Recognizing a greasy helical surface on oyster transmembrane protein 254

Transmembrane protein 254 from the Ostreidae presents a site made largely of helices bearing aliphatic and aromatic side chains, with a few polar and charged groups among them. Nonpolar surfaces offer plenty to bury but little to fix a partner in register, so a binder must match their shape while satisfying the polar groups it covers. The starting minibinder has 72 residues and approaches with two helices joined by an acidic loop. All structures and effects described here are computational predictions, evaluated at the interface, and none is measured.

Target sequence: MADANYFRFVNVGWAILISTGLAVLAWSYHDPEGIPWIFGPLGQLGTFLGKTYPKVIKNIYYGTIVIHVLEALYSIKVCSDKGLSSSATGKWFLQTFVFGFASFLQLNKAKKVKLT

Starting binder: QKEMVKMAVSFMKIYMAIQLIMLINELKEDEEDDDDDEESKEERKPTILMGAIHQSLMYIFMLQLLEEFESQ

This is the structural model for those sequences.
Amino acid sequence: MADANYFRFVNVGWAILISTGLAVLAWSYHDPEGIPWIFGPLGQLGTFLGKTYPKVIKNIYYGTIVIHVLEALYSIKVCSDKGLSSSATGKWFLQTFVFGFASFLQLNKAKKVKLT
Amino acid sequence: QKEMVKMAVSFMKIYMAIQLIMLINELKEDEEDDDDDEESKEERKPTILMGAIHQSLMYIFMLQLLEEFESQ
């Protein structure tokens, strides 16, 4: 059923994976020695790369931001094409900025809103 | 350290494989008969392009890591 306010959260498994990766990446760039031990081997890898290969981490950090911004901007167009409300569009933009491509897996499932 | 670089490359490869699986799942959900209108096809093309861009960037970052490893 079409719904102008359609919004679905990204798959929980993907949300956890992406949030963990982004957190480690941000720490690796800004403060590699400060990565909490709770991240385990991924955190150790982030500390290593941030200290030993900071140029690579910098490129990944900014590349991720650029890609997420572009994807978030494109999500506005997709929401407009589907006839979603401004409120729903804002939710999709924010979610897509945070979770990138994974958000589109849910957004593409939204049915177009038909004229009443 | 060589072992840590190998681990980093392995994680990057796994990420690329997961992205490919996500793209395949998106294509699989696009039923040919039910979603064969022009609007459905237009939505699918940009998503495929985004996936290809992510794969290309991850590959480039892997090459950069390996190049810097050899220079250190």

Every replacement is in the binder, and each mutant is made from and compared with the current lead, initially the starting design.

1. D34Q is predicted to boost binding. In the binder's loop, Asp34 has no persistent target contact, whereas Gln34 grazes the target's Lys109. Binder Met7 also gains packing on Leu45, and Glu26 a hydrogen bond to Trp14. Removing a charge from the crowded acidic loop may help the helices settle. The mutant becomes the current lead.

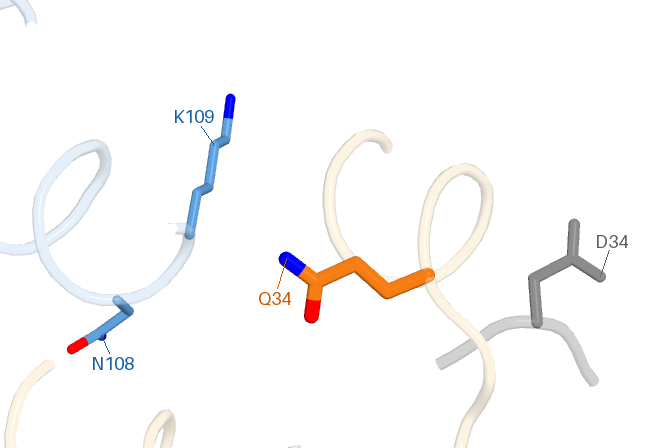
D34Q near target Asn108 and Lys109, with the old binder laid onto the new pose, the old side chain gray, the new one orange and target residues blue. These views use one predicted model apiece and draw its polar contacts as dashes; the text counts only contacts that most of the models share.

2. L27Y with I53V is predicted to diminish binding sharply. In the lead, Leu27 in the first helix lightly touches target Leu105, and Ile53 in the second lightly touches Ile67. The mutant cannot be placed reliably on the target, so neither the added ring nor the shortened side chain can be singled out. Both are dropped.

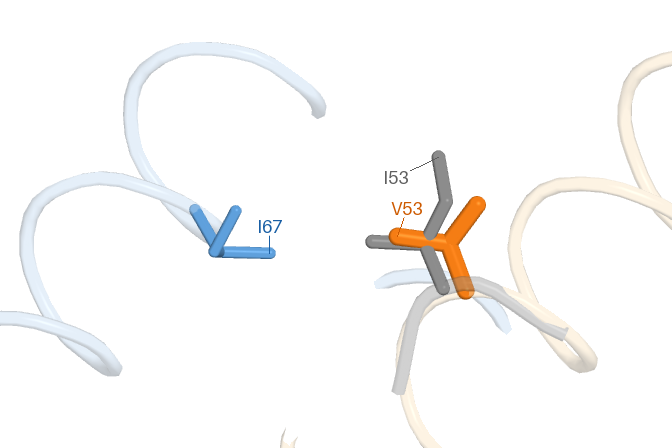
I53V beside target Ile67.

3. D35E leaves predicted binding essentially unchanged. Neither acid makes a lasting target contact from this loop position, and the extra methylene preserves the charge. The lead keeps Asp35.

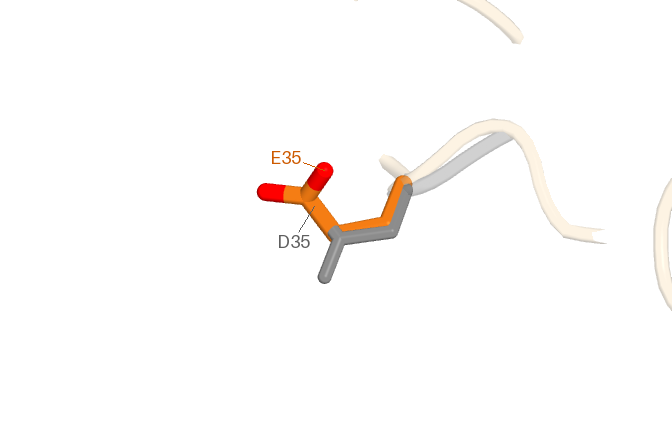
D35E, with no target residue close enough to draw.

4. Together, E26D and F69A are predicted to boost binding. In the first helix, Asp26 retains the hydrogen bond to target Trp14 and the packing on Leu105, giving up the glutamate's bond to Gln106. Near the end of the second helix, Ala69 packs on Tyr53, which Phe69 only skimmed. Smaller side chains may allow a closer approach, though their contributions cannot be separated. Both enter the lead.

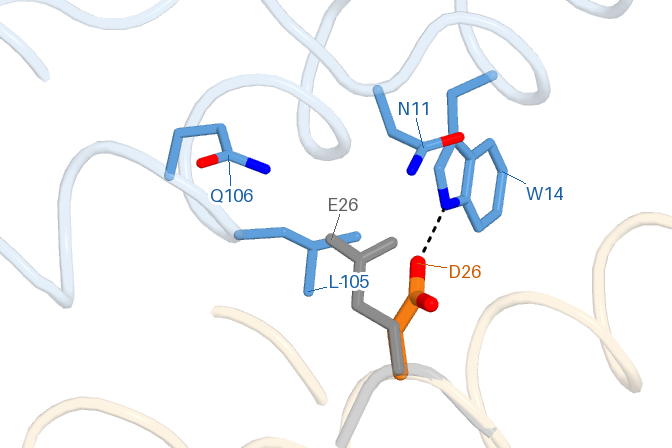
E26D among target Asn11, Trp14, Leu105 and Gln106.

5. For Q64V, the prediction is greatly diminished binding. Gln64, in the second helix, packs on target Val56 and hydrogen-bonds to Asn59; valine can only pack. Binder His54 also loses its bond to Glu71, and Leu65 and Ala69 lose packing on Val56 and Tyr53, respectively. The amide probably holds this helix in register, and valine is also a poorer helix former. Gln64 stays.

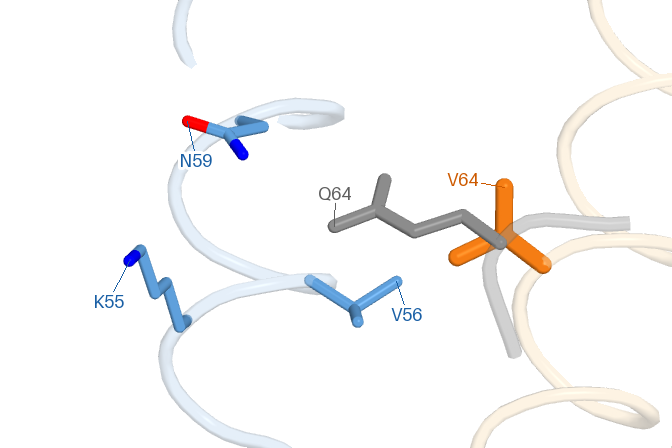
Q64V beside target Lys55, Val56 and Asn59.

6. A8L is predicted to diminish binding. Ala8, in the first helix, rests on target Leu49, and leucine reaches Leu45 as well. However, binder Leu65 loses Leu49 and Val56, while Glu68 picks up Val56. The larger group seems to crowd a patch shared by both binder helices, so the lead retains alanine.

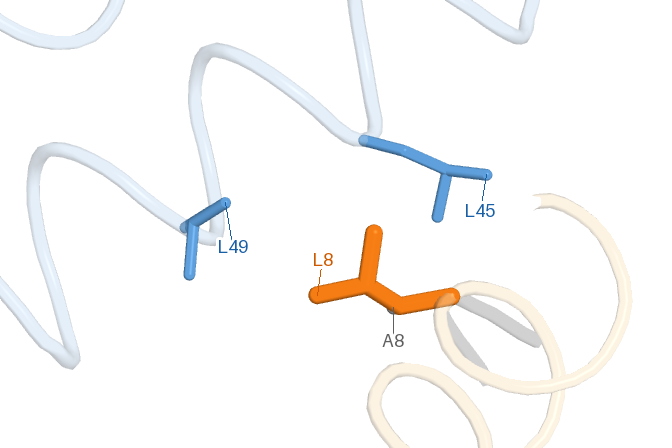
A8L against target Leu45 and Leu49.

7. Combining M4I and E43K is predicted to diminish binding severely. In the lead, Met4 of the first helix lies on target Phe48, while Glu43 of the second forms a salt bridge with Lys82 and a backbone hydrogen bond with Asn108. The mutant yields no trustworthy arrangement. Repulsion between lysines is a plausible cause, but the branched isoleucine could also contribute. Neither is kept.

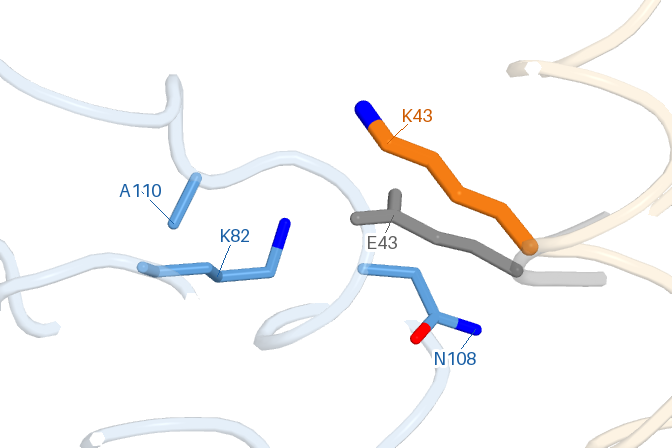
E43K near target Lys82, Asn108 and Ala110.

8. A boost in binding is predicted for P46T with I48A, both in the second helix. Thr46 packs on target Tyr74 as proline did, and position 48 stays clear of the target. Binder Ile53 gains packing on Ile67 and Leu57 on Ile60, while Phe61 loses Asn59 and Leu65 loses Val56. Removing proline may regularize the helix, although alanine also favors helices and neither replacement is isolated. Both are carried forward.

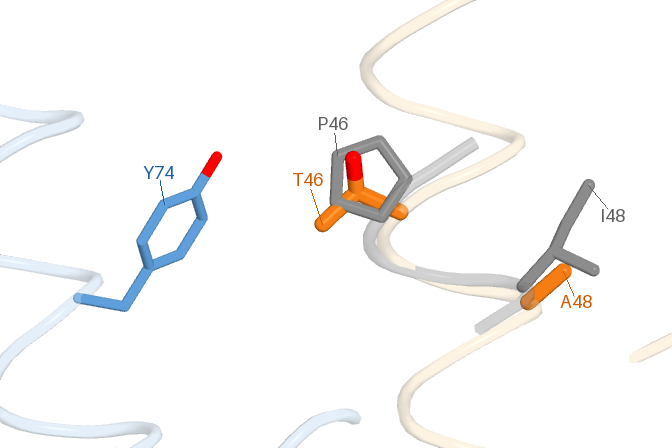
P46T and I48A, with target Tyr74.

9. L27I with L57K is predicted to diminish binding. Position 27 still only brushes target Leu105. In the second helix, Lys57 keeps the leucine's contacts with Ile60 and Ile67 and adds packing and a hydrogen bond to Thr64, but binder Tyr15, Gln19 and His54 each lose packing. One new bond may not repay burying a charge among isoleucines, though L27I could share the cost. The lead stands.

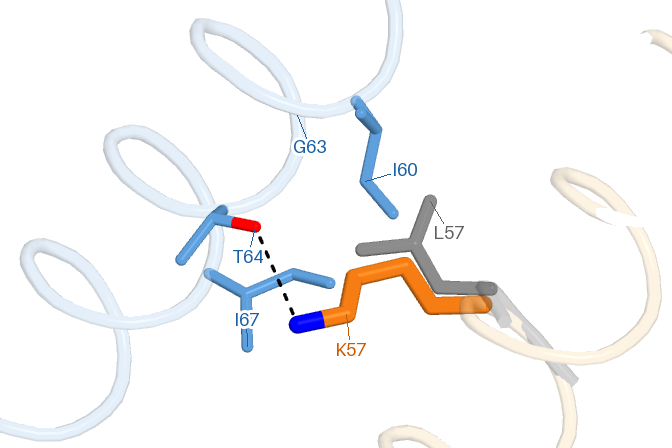
L57K among target Ile60, Gly63, Thr64 and Ile67.

10. E39Q and E68D, at opposite ends of the second helix, together make little difference to predicted binding. Gln39 trades the salt bridge with target Lys112 for glancing contact with Lys82 and Lys112. Asp68 keeps Tyr53 but no longer reaches Val56. These peripheral contacts appear dispensable, unless the two effects cancel. Neither replacement is adopted.

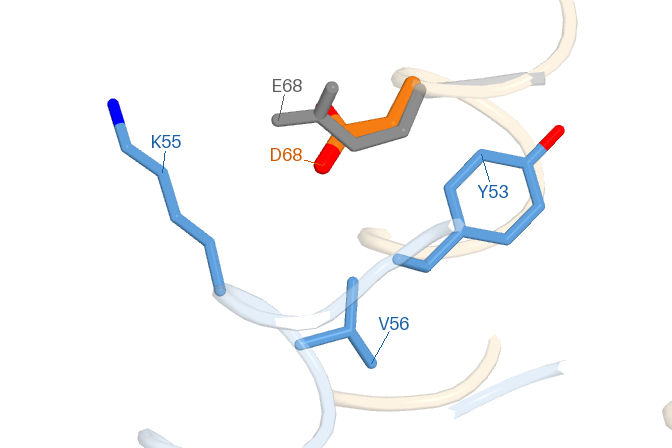
E68D near target Tyr53, Lys55 and Val56.

11. With A8V and I18F in the first helix, binding is predicted to diminish. Val8 adds target Leu45 to its Leu49 contact, as leucine did, and Phe18 packs on Leu17 just as isoleucine does. The result fits a preference for a small residue at position 8, but the phenylalanine may also matter. Both are set aside.

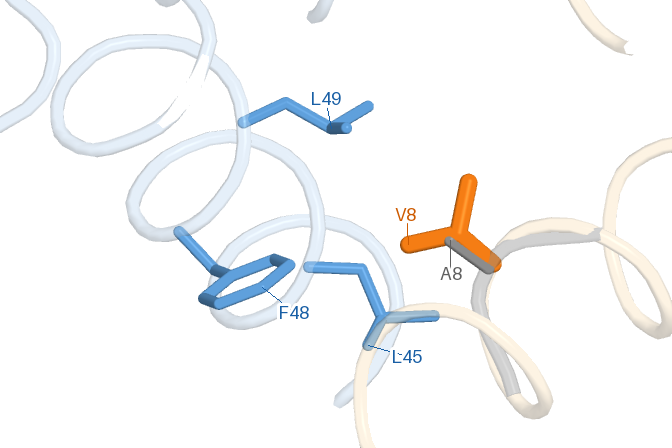
A8V beside target Leu45, Phe48 and Leu49.

12. D35E, now on the newer lead, again has no appreciable effect on predicted binding. The residue remains out of steady contact. Binder Ile53, Leu57 and Phe61 lose packing on Ile67, Ile60 and Val56, respectively, while Phe61 gains Asn59, suggesting that these particular contacts come and go at little cost. Asp35 remains.

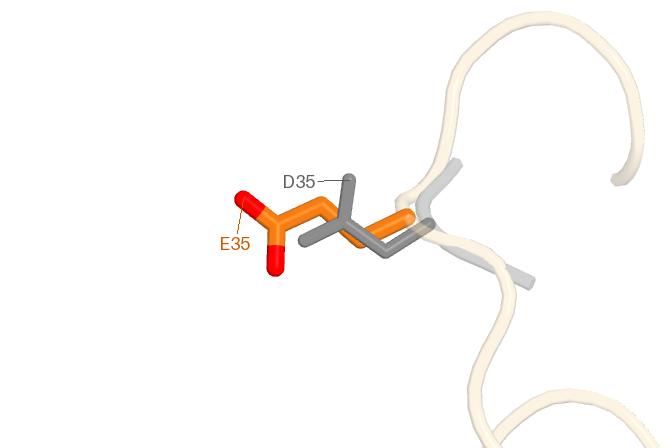
D35E in the newer lead, with no target residue within drawing range.

13. Restoring two starting residues through D26E and Q34D is predicted to diminish binding. Glu26 preserves the contacts with target Trp14 and Leu105, whereas Asp34 loses the glutamine's light touch on Asn108 and Lys109. Since D34Q helps by itself in the first mutant, its reversal may account for the decline, leaving the role of position 26 uncertain. The lead keeps Asp26 and Gln34.

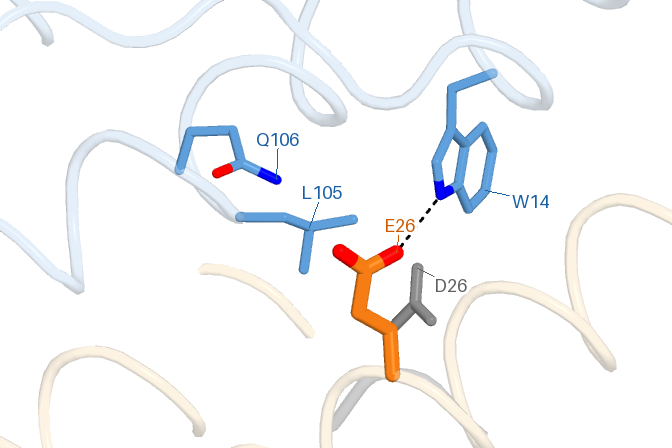
D26E beside target Trp14, Leu105 and Gln106.

14. T46W is predicted to be neutral for binding. Tryptophan packs on target Tyr74 as threonine does and finds no further partner. The position evidently tolerates bulk without rewarding it, and Thr46 is retained.

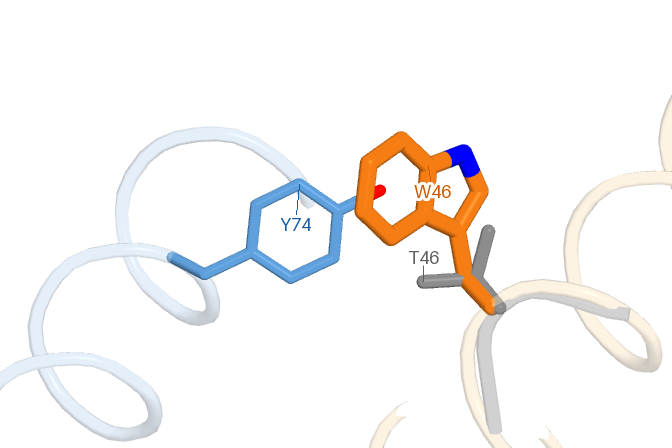
T46W against target Tyr74.

15. M58Y is predicted to boost binding. From the second helix, both methionine and tyrosine merely graze target Ile60. Elsewhere, binder Phe11 gains packing on Leu42 and Phe61 loses Ile57. These small shifts do not explain the gain. Tyr58 joins the current lead.

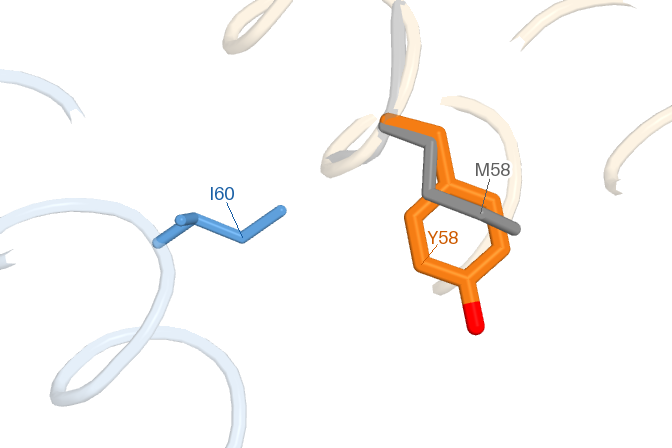
M58Y near target Ile60.

16. Pairing Q19L with L27Y in the first helix is predicted to diminish binding greatly. Leu19 keeps target Trp14 and Leu17 but loses the glutamine's contact with Phe101, and Tyr27 gives up the faint contact with Leu105. Both mutants containing Tyr27 fare very poorly, which casts suspicion on the ring, although it is never tested alone. Neither replacement is kept.

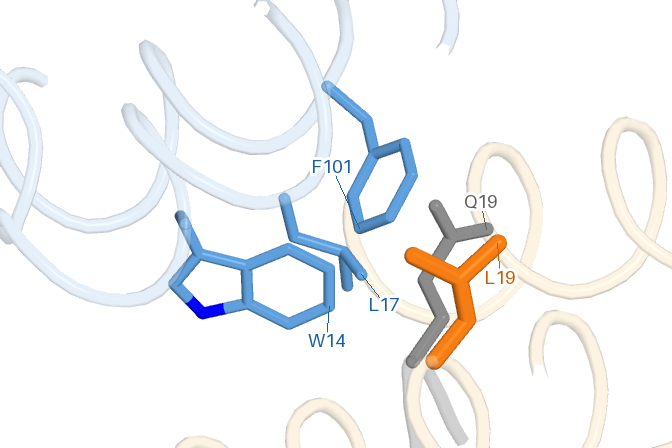
Q19L among target Trp14, Leu17 and Phe101.

The best design is mutant 15, carrying E26D, D34Q, P46T, I48A, M58Y and F69A. Its interface is modelled with confidence, and its predicted binding is far better than that of the start.

Final binder: QKEMVKMAVSFMKIYMAIQLIMLINDLKEDEEDQDDDEESKEERKTTALMGAIHQSLYYIFMLQLLEEAESQ

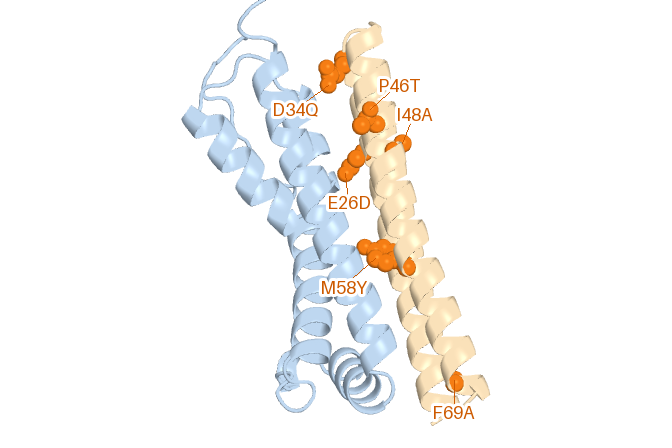
The final complex, with the target pale blue, the binder pale orange and side chains that differ from the start as orange spheres.

For this target, the predictions favor broad nonpolar packing held in place by a few polar groups. On the binder's first helix, Met4, Val5, Met7, a small Ala8 and Phe11 cover the target's patch around Leu45, Phe48 and Leu49, while Gln19, Met22 and Leu23 meet Trp14, and an acid at position 26 hydrogen-bonds to it. On the second, Met50 lies against Tyr74, Phe101 and Phe104, and hydrophobic Leu57, Phe61 and Leu65 follow the surface from Ile67 to Tyr53. The polar anchors are Gln64 to target Asn59, His54 to Glu71, Thr47 to Asn108 and Glu43 to Lys82; only Gln64 is tested alone. Neutral glutamine is favored at binder position 34 and tyrosine at 58, while 35 and 46 tolerate the alternatives tried.

The predictions argue most directly against enlarging Ala8 or exchanging the Gln64 amide for valine. On the weaker evidence of paired replacements, they also discourage tyrosine at 27 and lysine at 43 or 57.